Scientist: A phenylalanine marks this site, on a strand of a bacterial HesB/YadR/YfhF-family protein that pairs with our nanobody's CDR3.

The target sequence is: MLTVTENAQSVVQGLTQGSPEESAGLRIAADDGQFAVTVVAAPQPDDVVVVAGNANVYVAGEVAPALEGQTLDAAETPDGVGFTLAQQA

The starting nanobody is: EVQLVESGGGLVQAGGSLRLFCAASGFTVSSYTMAWLRQAPGKRREWVALINRGGETEYAKSVKDRFTISRDNAKNTVSLQMNSLKPEDTAIYFCAKWTNDGNWFMISWGQGTQVTVSS

In silico complex, binder last:
């Protein structure tokens, strides 16, 4: 199960104006053999919904096993925002 | 040097239209997912629209069917056509580049351009 930090939850909520009633969220999928992160207006039919508080985080079904035991974190800077995926220690 | 420069902002009456432009340098816009974000007074920066490398687009619910993101690969620019503008669309609009290297995903944005919609 992917873990989503409070920092990442906050960033996703801001980007998507996230609430439990809104479907926009952050989606993690595969692109050219690597993980890719993007914003989507709604989950795809086969997406796994990740527990992330009031943030909407979706994982493409094909990559969900690879994200087991990983953590999604985020940090903001004046010029941008970065997300990281890392194995939980 | 990677730069994103937004332009085209201004004051417009509700119901009006405005087109924003993003000039990119230091990289090719067609090689990345490009996006527009906005930040209204007292609110957090939110996603508005994106266009991926294949040309597919996504829009926030609040702007769908009113805004259109497009890309001009020859000019290395991204634009946002904004129609049927509402006072709620008042914000600083930022052009953003999405970089992904597998374990790190970075959203970088420019200085922004102000859009003010009067009633």
């Amino acid at each position: 199960m992917l873990t989503v930090t409070e920092n990442a939850q906050s960033v996703v909520q801001g980007l998507t104006q996230g609430s439990p009633e809104e479907s926009a969220g952050l989606r993690i999928a595969a692109d050219d053999g690597q993980f890719a992160v993007t914003v989507v207006a709604a989950p795809q039919p086969d997406d796994v919904v990740v527990v992330a508080g009031n943030a909407n985080v979706y994982v493409a079904g094909e990559v969900a096993p690879a994200l087991e035991g990983q953590t999604l974190d985020a940090a903001e800077t004046p010029d941008g925002v970065g997300f990281t995926l890392a194995q939980q220690a | 040097e990677v730069q994103l420069v937004e332009s085209g902002g201004g004051l417009v009456q509700a119901g009006g239209s405005l087109r924003l432009f993003c000039a990119a340098s230091g990289f090719t816009v067609s090689s990345y997912t490009m996006a527009w974000l906005r930040q209204a007074p007292g609110k957090r920066r939110e996603w508005v629209a994106l266009i991926n490398r294949g040309g597919e687009t996504e829009y926030a619910k609040s702007v769908k069917d009113r805004f259109t993101i497009s890309r001009d690969n020859a000019k290395n620019t991204v634009s946002l056509q904004m129609n049927s503008l509402k006072p709620e669309d008042t914000a600083i609009y930022f052009c953003a580049k999405w970089t992904n290297d597998g374990n790190w995903f970075m959203i970088s944005w420019g200085q922004g351009t102000q859009v003010t919609v009067s009633s």

Numbering runs sequentially along each chain, without an antibody scheme. How do the two meet?

Colleague: Nothing here is assayed; every structure and effect on binding is a model's prediction. Your phenylalanine is target F83, and CDR3 makes backbone hydrogen bonds to it and its neighbours V81 and L85. The binder's R44 and R53 form salt bridges with target E76 and D31. Each mutant is built on, and compared with, the best nanobody so far, the template.

Scientist: Take L50R with G102A. In CDR2, L50 rests on target V39, while G102 in CDR3 grazes target Q34 and F35. Is this mutant a poorer binder?

Colleague: Yes, it is predicted to be far poorer, so the template stays. No reliable bound structure emerges. A charge beside hydrophobic V39 may be costly, but either substitution could be responsible.

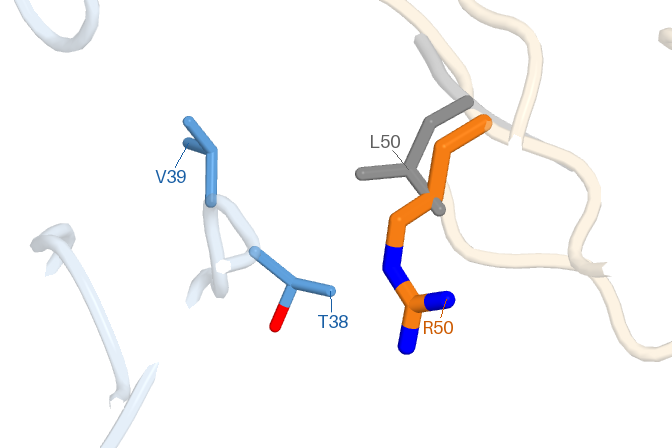
L50R near target T38 and V39, with the old side chain gray, the new one orange and target residues blue. These views use one predicted model apiece and draw its polar contacts as dashes; the text goes by what most predictions agree on, which may be fewer bonds.

Scientist: Say what G102D, at that same lightly touching glycine, does to the interaction.

Colleague: Nothing notable; the modelled interaction holds, and we keep the template. The aspartate hydrogen-bonds to target Q34, perhaps only replacing bonds to water.

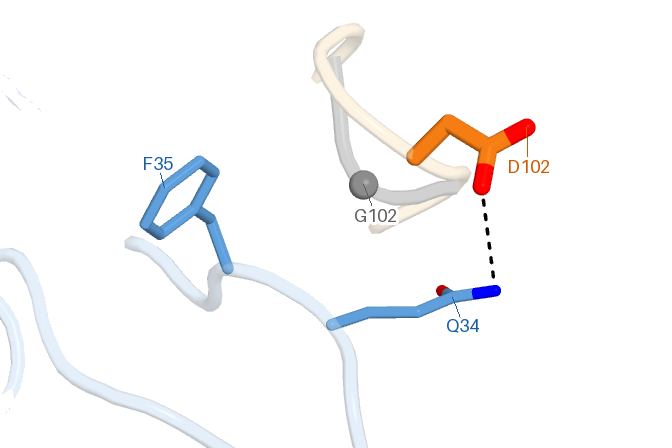
G102D beside target Q34 and F35.

Scientist: In CDR3, N100 lies against target A36, and N103 pairs backbones with target L85. What does N100S with N103L do to affinity?

Colleague: It lowers predicted affinity sharply, and neither is kept. With no dependable complex to inspect, the cause is unclear.

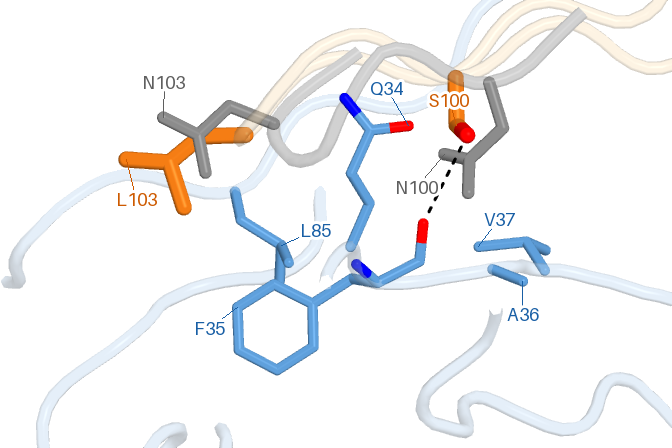
N100S and N103L with target Q34, F35, A36, V37 and L85.

Scientist: I107 in CDR3 touches target V81 and bonds to its backbone. Is the effect of I107L positive, negative or null?

Colleague: Positive in the prediction, and this becomes the template. Leucine keeps both contacts and also reaches L15 on a target helix, while binder W98 trades target V39 for F83. Branching farther from the backbone probably suits this hydrophobic space.

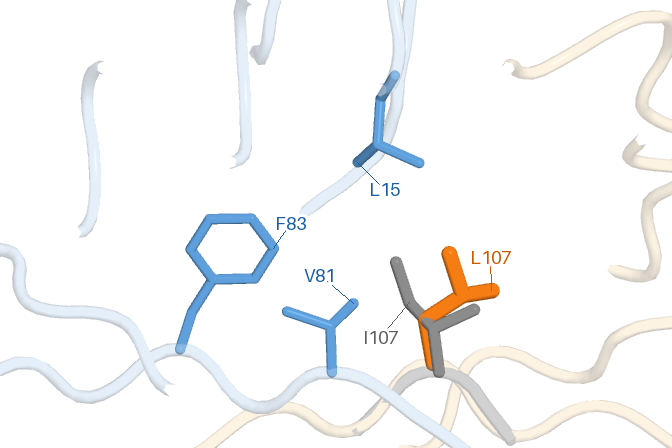
I107L among target L15, V81 and F83.

Scientist: In CDR2, L50 touches target V39 and R53 pairs with target D31. Is L50K with R53G an improvement or a regression?

Colleague: A large predicted regression, so both are dropped. No convincing complex forms. Again a positive charge is placed near V39, though removing the salt bridge could matter too.

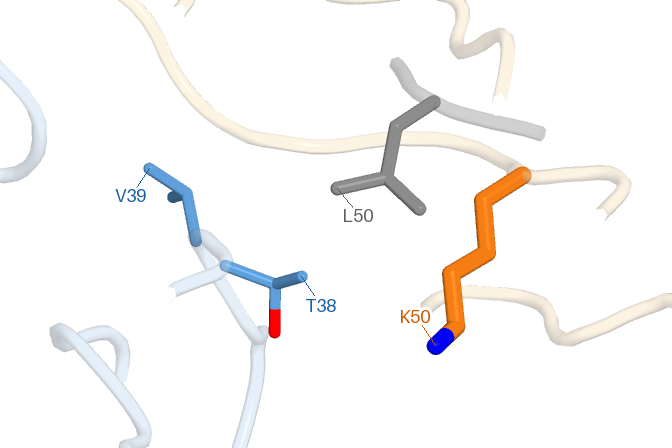
L50K near target T38 and V39.

Scientist: L50M replaces that leucine, and W98Y changes a CDR3 ring lying on target V37, T38 and F83. Is the double mutant a poorer binder?

Colleague: No, it is predicted to bind better and becomes the template. M50 has no stable contact; Y98 loses F83 but hydrogen-bonds to the target's V39 backbone. Binder E58 also settles against target V40 and A41. These additions may help, but neither substitution can be credited alone.

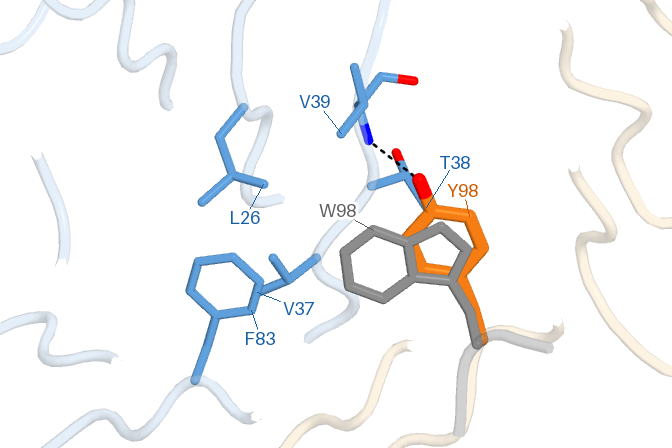
W98Y with target L26, V37, T38, V39 and F83.

Scientist: Y98W takes away that hydrogen-bonding tyrosine, and W104H changes a CDR3 residue resting on target T84. What does the pair do to the interaction?

Colleague: It tightens the modelled interaction, giving a new template. W98 now contacts target L26 as well as V37, T38 and F83, and H104 stays on T84. Broader hydrophobic packing may contribute, although this doesn't establish that tryptophan alone beats tyrosine.

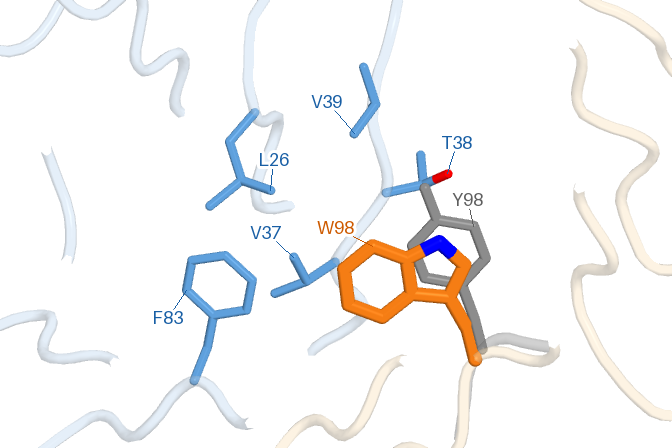
Y98W with target L26, V37, T38, V39 and F83.

Scientist: Binder M50 just brushes target T38, while N103 lies on target L85 and bonds to its backbone. What does M50Q with N103W do to affinity?

Colleague: Nothing meaningful; computed affinity holds, as does the template. Q50 bonds to the target's V39 backbone, and W103 adds target F35 while retaining L85. The extra contacts bring no evident benefit.

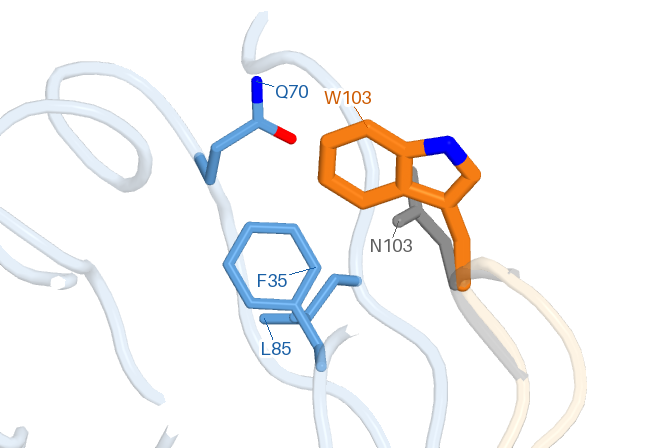
N103W near target F35, Q70 and L85.

Scientist: T33 in CDR1 scarcely reaches target T38. Is the effect of T33I positive, negative or null?

Colleague: Null, by prediction, so threonine stays. Isoleucine does rest against T38, but that contact is probably peripheral.

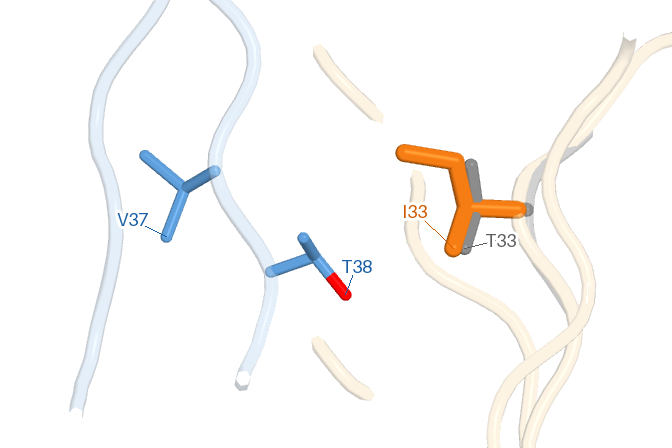
T33I beside target V37 and T38.

Scientist: Binder N103 and H104 sit against target L85 and T84. Is N103R with H104E an improvement or a regression?

Colleague: Neither; it is predicted to perform on par and isn't adopted. R103 keeps the L85 contacts, touches target F35 and hydrogen-bonds to Q70, while E104 only skims target F83 and T84. Gains and losses may cancel, or both side chains may matter little.

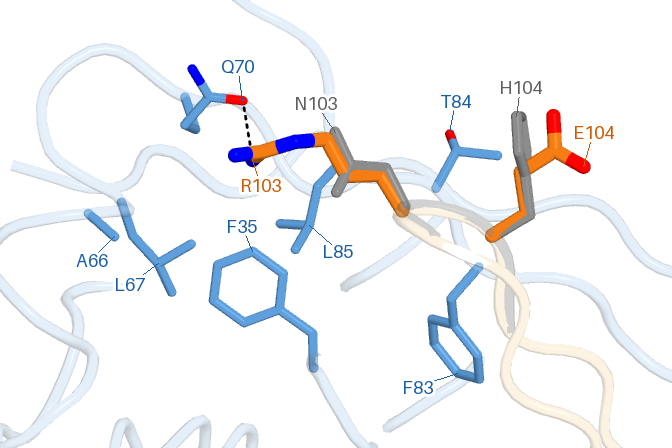
N103R and H104E with target F35, Q70, F83, T84 and L85.

Scientist: Binder W98 spans target L26, V37, T38 and F83, and L107 touches target L15 and V81. Is W98L with L107V a poorer binder?

Colleague: Yes, far poorer in the prediction, and the template stands. There is no trustworthy bound arrangement. Both replacements are hydrophobic but smaller, so they may leave the interface underfilled.

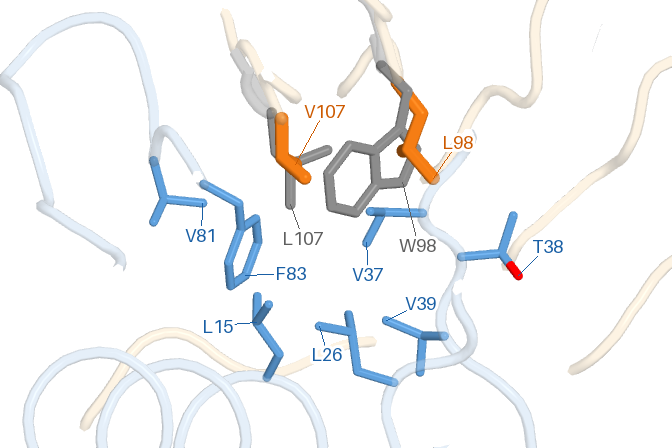
W98L and L107V with target L15, L26, V37, T38, V81 and F83.

Scientist: F105 in CDR3 nestles among target F35, V37, F83 and L85, pairing backbones with F83. Say what F105V does to the interaction.

Colleague: It greatly loosens the modelled interaction, so phenylalanine stays. Valine keeps only V37 and the backbone bond. This single substitution points to the ring itself, which probably fills a pocket that valine cannot span.

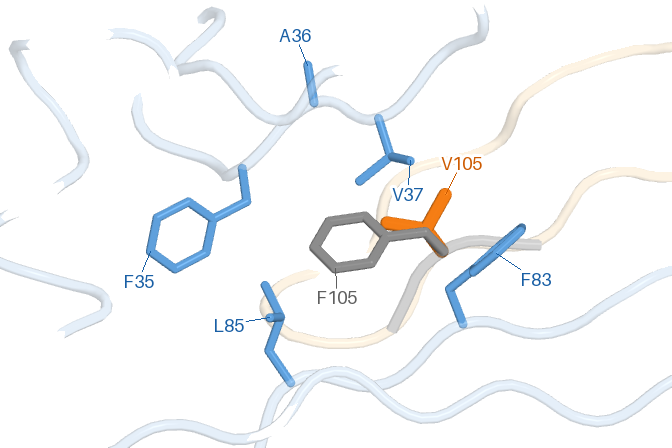
F105V among target F35, A36, V37, F83 and L85.

Scientist: F105N changes the same ring, and S108R replaces a CDR3 serine grazing target D79 and G80. What do they do to affinity?

Colleague: They lower predicted affinity and aren't kept. N105 holds just V37 and the backbone bond, while R108 forms a salt bridge with D79. That charge pair apparently cannot make up for the lost packing.

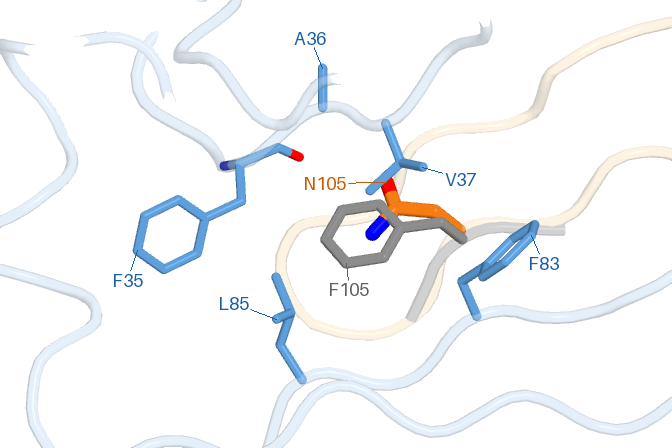
F105N among target F35, A36, V37, F83 and L85.

Scientist: And F105I alone, in that same pocket: positive, negative or null?

Colleague: Negative, as computed, leaving the template in place. Isoleucine also keeps V37 and the backbone bond but loses packing against target F35, F83 and L85. Hydrophobicity alone seems insufficient.

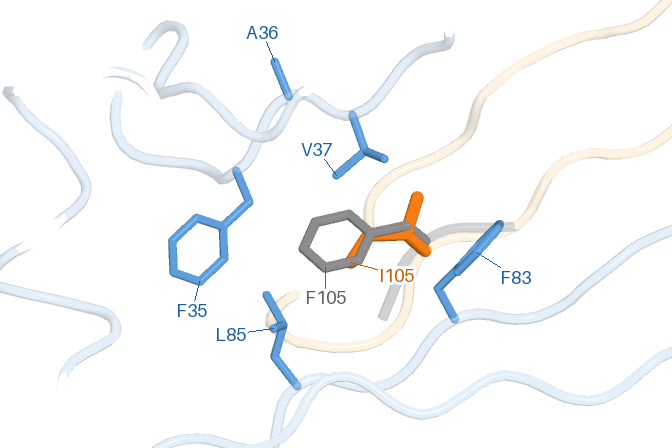
F105I among target F35, A36, V37, F83 and L85.

Scientist: Binder N103 meets target L85 through packing and a backbone bond. Is N103T an improvement or a regression?

Colleague: Neither; expected binding is on par, and asparagine stays. Threonine preserves both contacts, which suggests that the backbone does most of the work here.

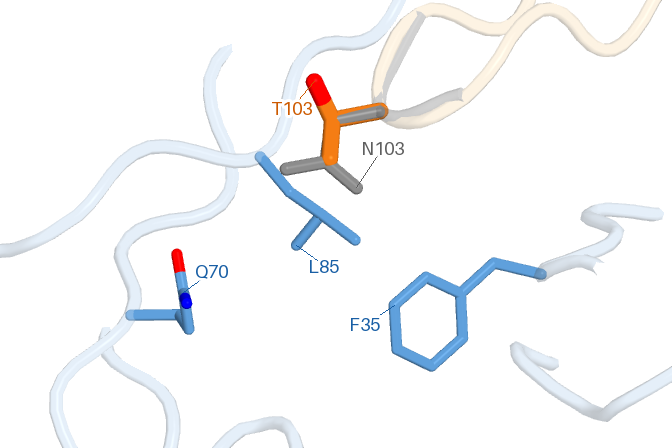
N103T near target F35, Q70 and L85.

Scientist: Binder L107 lies against target L15 and V81, and S108 brushes target D79 and G80. Is L107F with S108R a poorer binder?

Colleague: Yes, it is predicted to be much poorer, and neither carries forward. F107 keeps leucine's contacts and adds target V39, and R108 pairs with D79, so their own contacts don't explain it. Binder W98 and N100 lose target L26 and A36, perhaps because the ring crowds the interface, but arginine could share the blame.

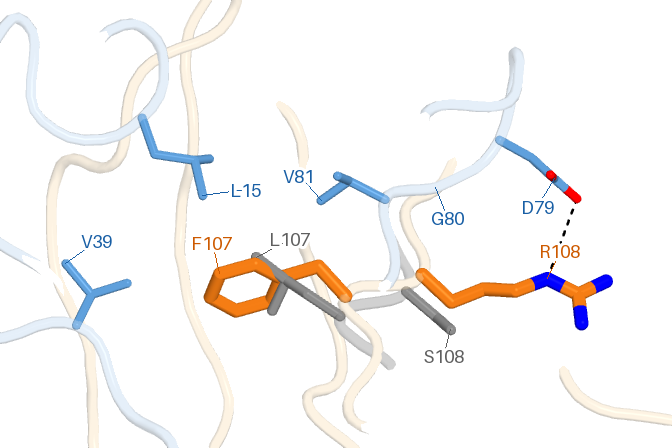
L107F and S108R with target L15, V39, D79, G80 and V81.

Scientist: Binder F105 occupies its pocket, and neighbouring M106 lies over target V81 and G82. Say what F105S with M106W does to the interaction.

Colleague: It loosens the predicted interaction, so the template stays. Serine retains only target V37 and the F83 backbone bond, and W106 touches only G82. An underfilled pocket is again plausible, though the contacts don't explain why valine fares worse than the mutants with polar residues here.

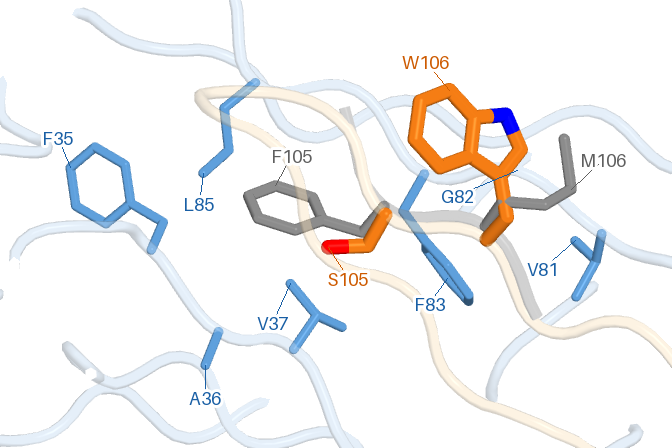
F105S and M106W with target F35, V37, V81, G82, F83 and L85.

Scientist: Binder W98 covers the patch around target V37, and L107 bridges target L15 and V81. What does W98A with L107Q do to affinity?

Colleague: It lowers expected affinity steeply, and both are dropped. No credible complex appears. Removing one ring and making the other position polar probably strips away hydrophobic packing, in shares we can't separate.

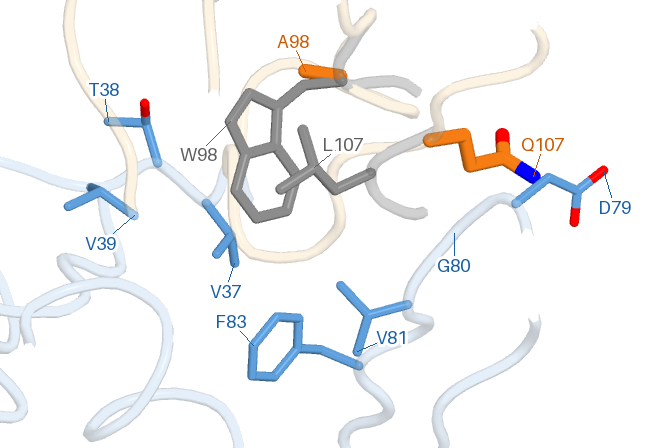
W98A and L107Q laid onto the template's pose, with target V37, T38, V39, V81 and F83.

Scientist: Binder N100 rests on target A36. Is the effect of N100H positive, negative or null?

Colleague: Null in the prediction, so the template is unchanged. Histidine keeps A36, touches target V37 and hydrogen-bonds to its backbone, perhaps gaining only enough to pay for shedding water.

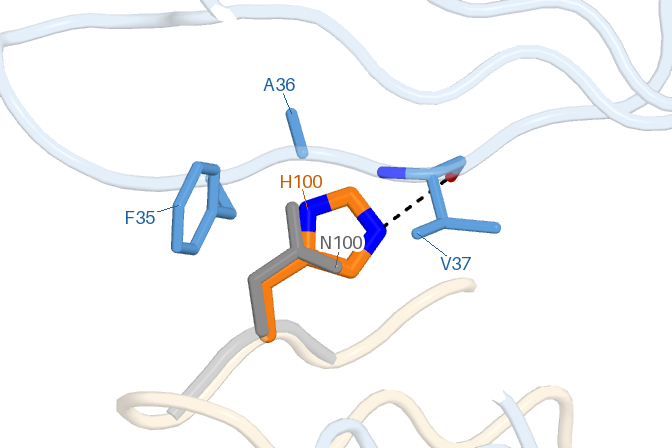
N100H beside target F35, A36 and V37.

Scientist: Which design ranks best overall?

Colleague: The one carrying L50M, W104H and I107L, which is predicted to bind far better than the start and has a confidently modelled interface.

Its sequence is: EVQLVESGGGLVQAGGSLRLFCAASGFTVSSYTMAWLRQAPGKRREWVAMINRGGETEYAKSVKDRFTISRDNAKNTVSLQMNSLKPEDTAIYFCAKWTNDGNHFMLSWGQGTQVTVSS

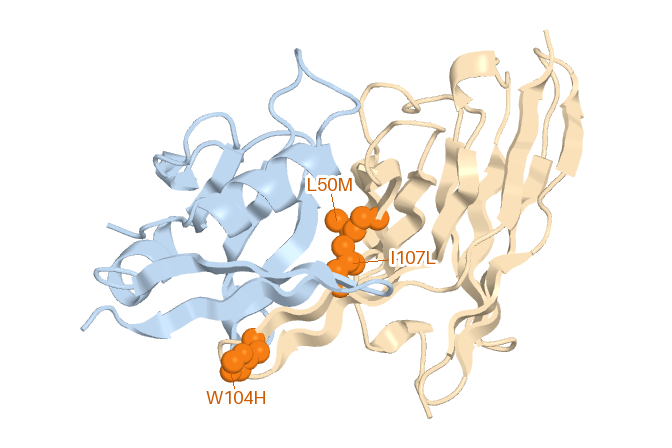
The whole final complex, with the target pale blue, the binder pale orange and side chains differing from the start as orange spheres.

Scientist: So what does this target want from a binder?

Colleague: The predictions favor backbone pairing from binder positions 103, 105, 107 and 109 to target L85, F83, V81 and D79, supported by well-fitted hydrophobic side chains. The clearest preferences are phenylalanine at 105 and leucine over isoleucine at 107. An aromatic residue at 98 also looks favorable, though that rests on paired substitutions. Binder R44, W47, R53 and E58 supply surrounding contacts, none tested alone.

Binder positions 33, 100, 102 and 103 each accept a single substitution without predicted gain. Histidine at 104 belongs to the best design, but its own contribution is unresolved, and position 50 accommodates uncharged leucine, methionine or glutamine. The predictions argue against losing the ring at 105 and, less certainly, against a positive charge at 50, a smaller nonaromatic residue at 98, or a smaller, polar or bulkier one at 107.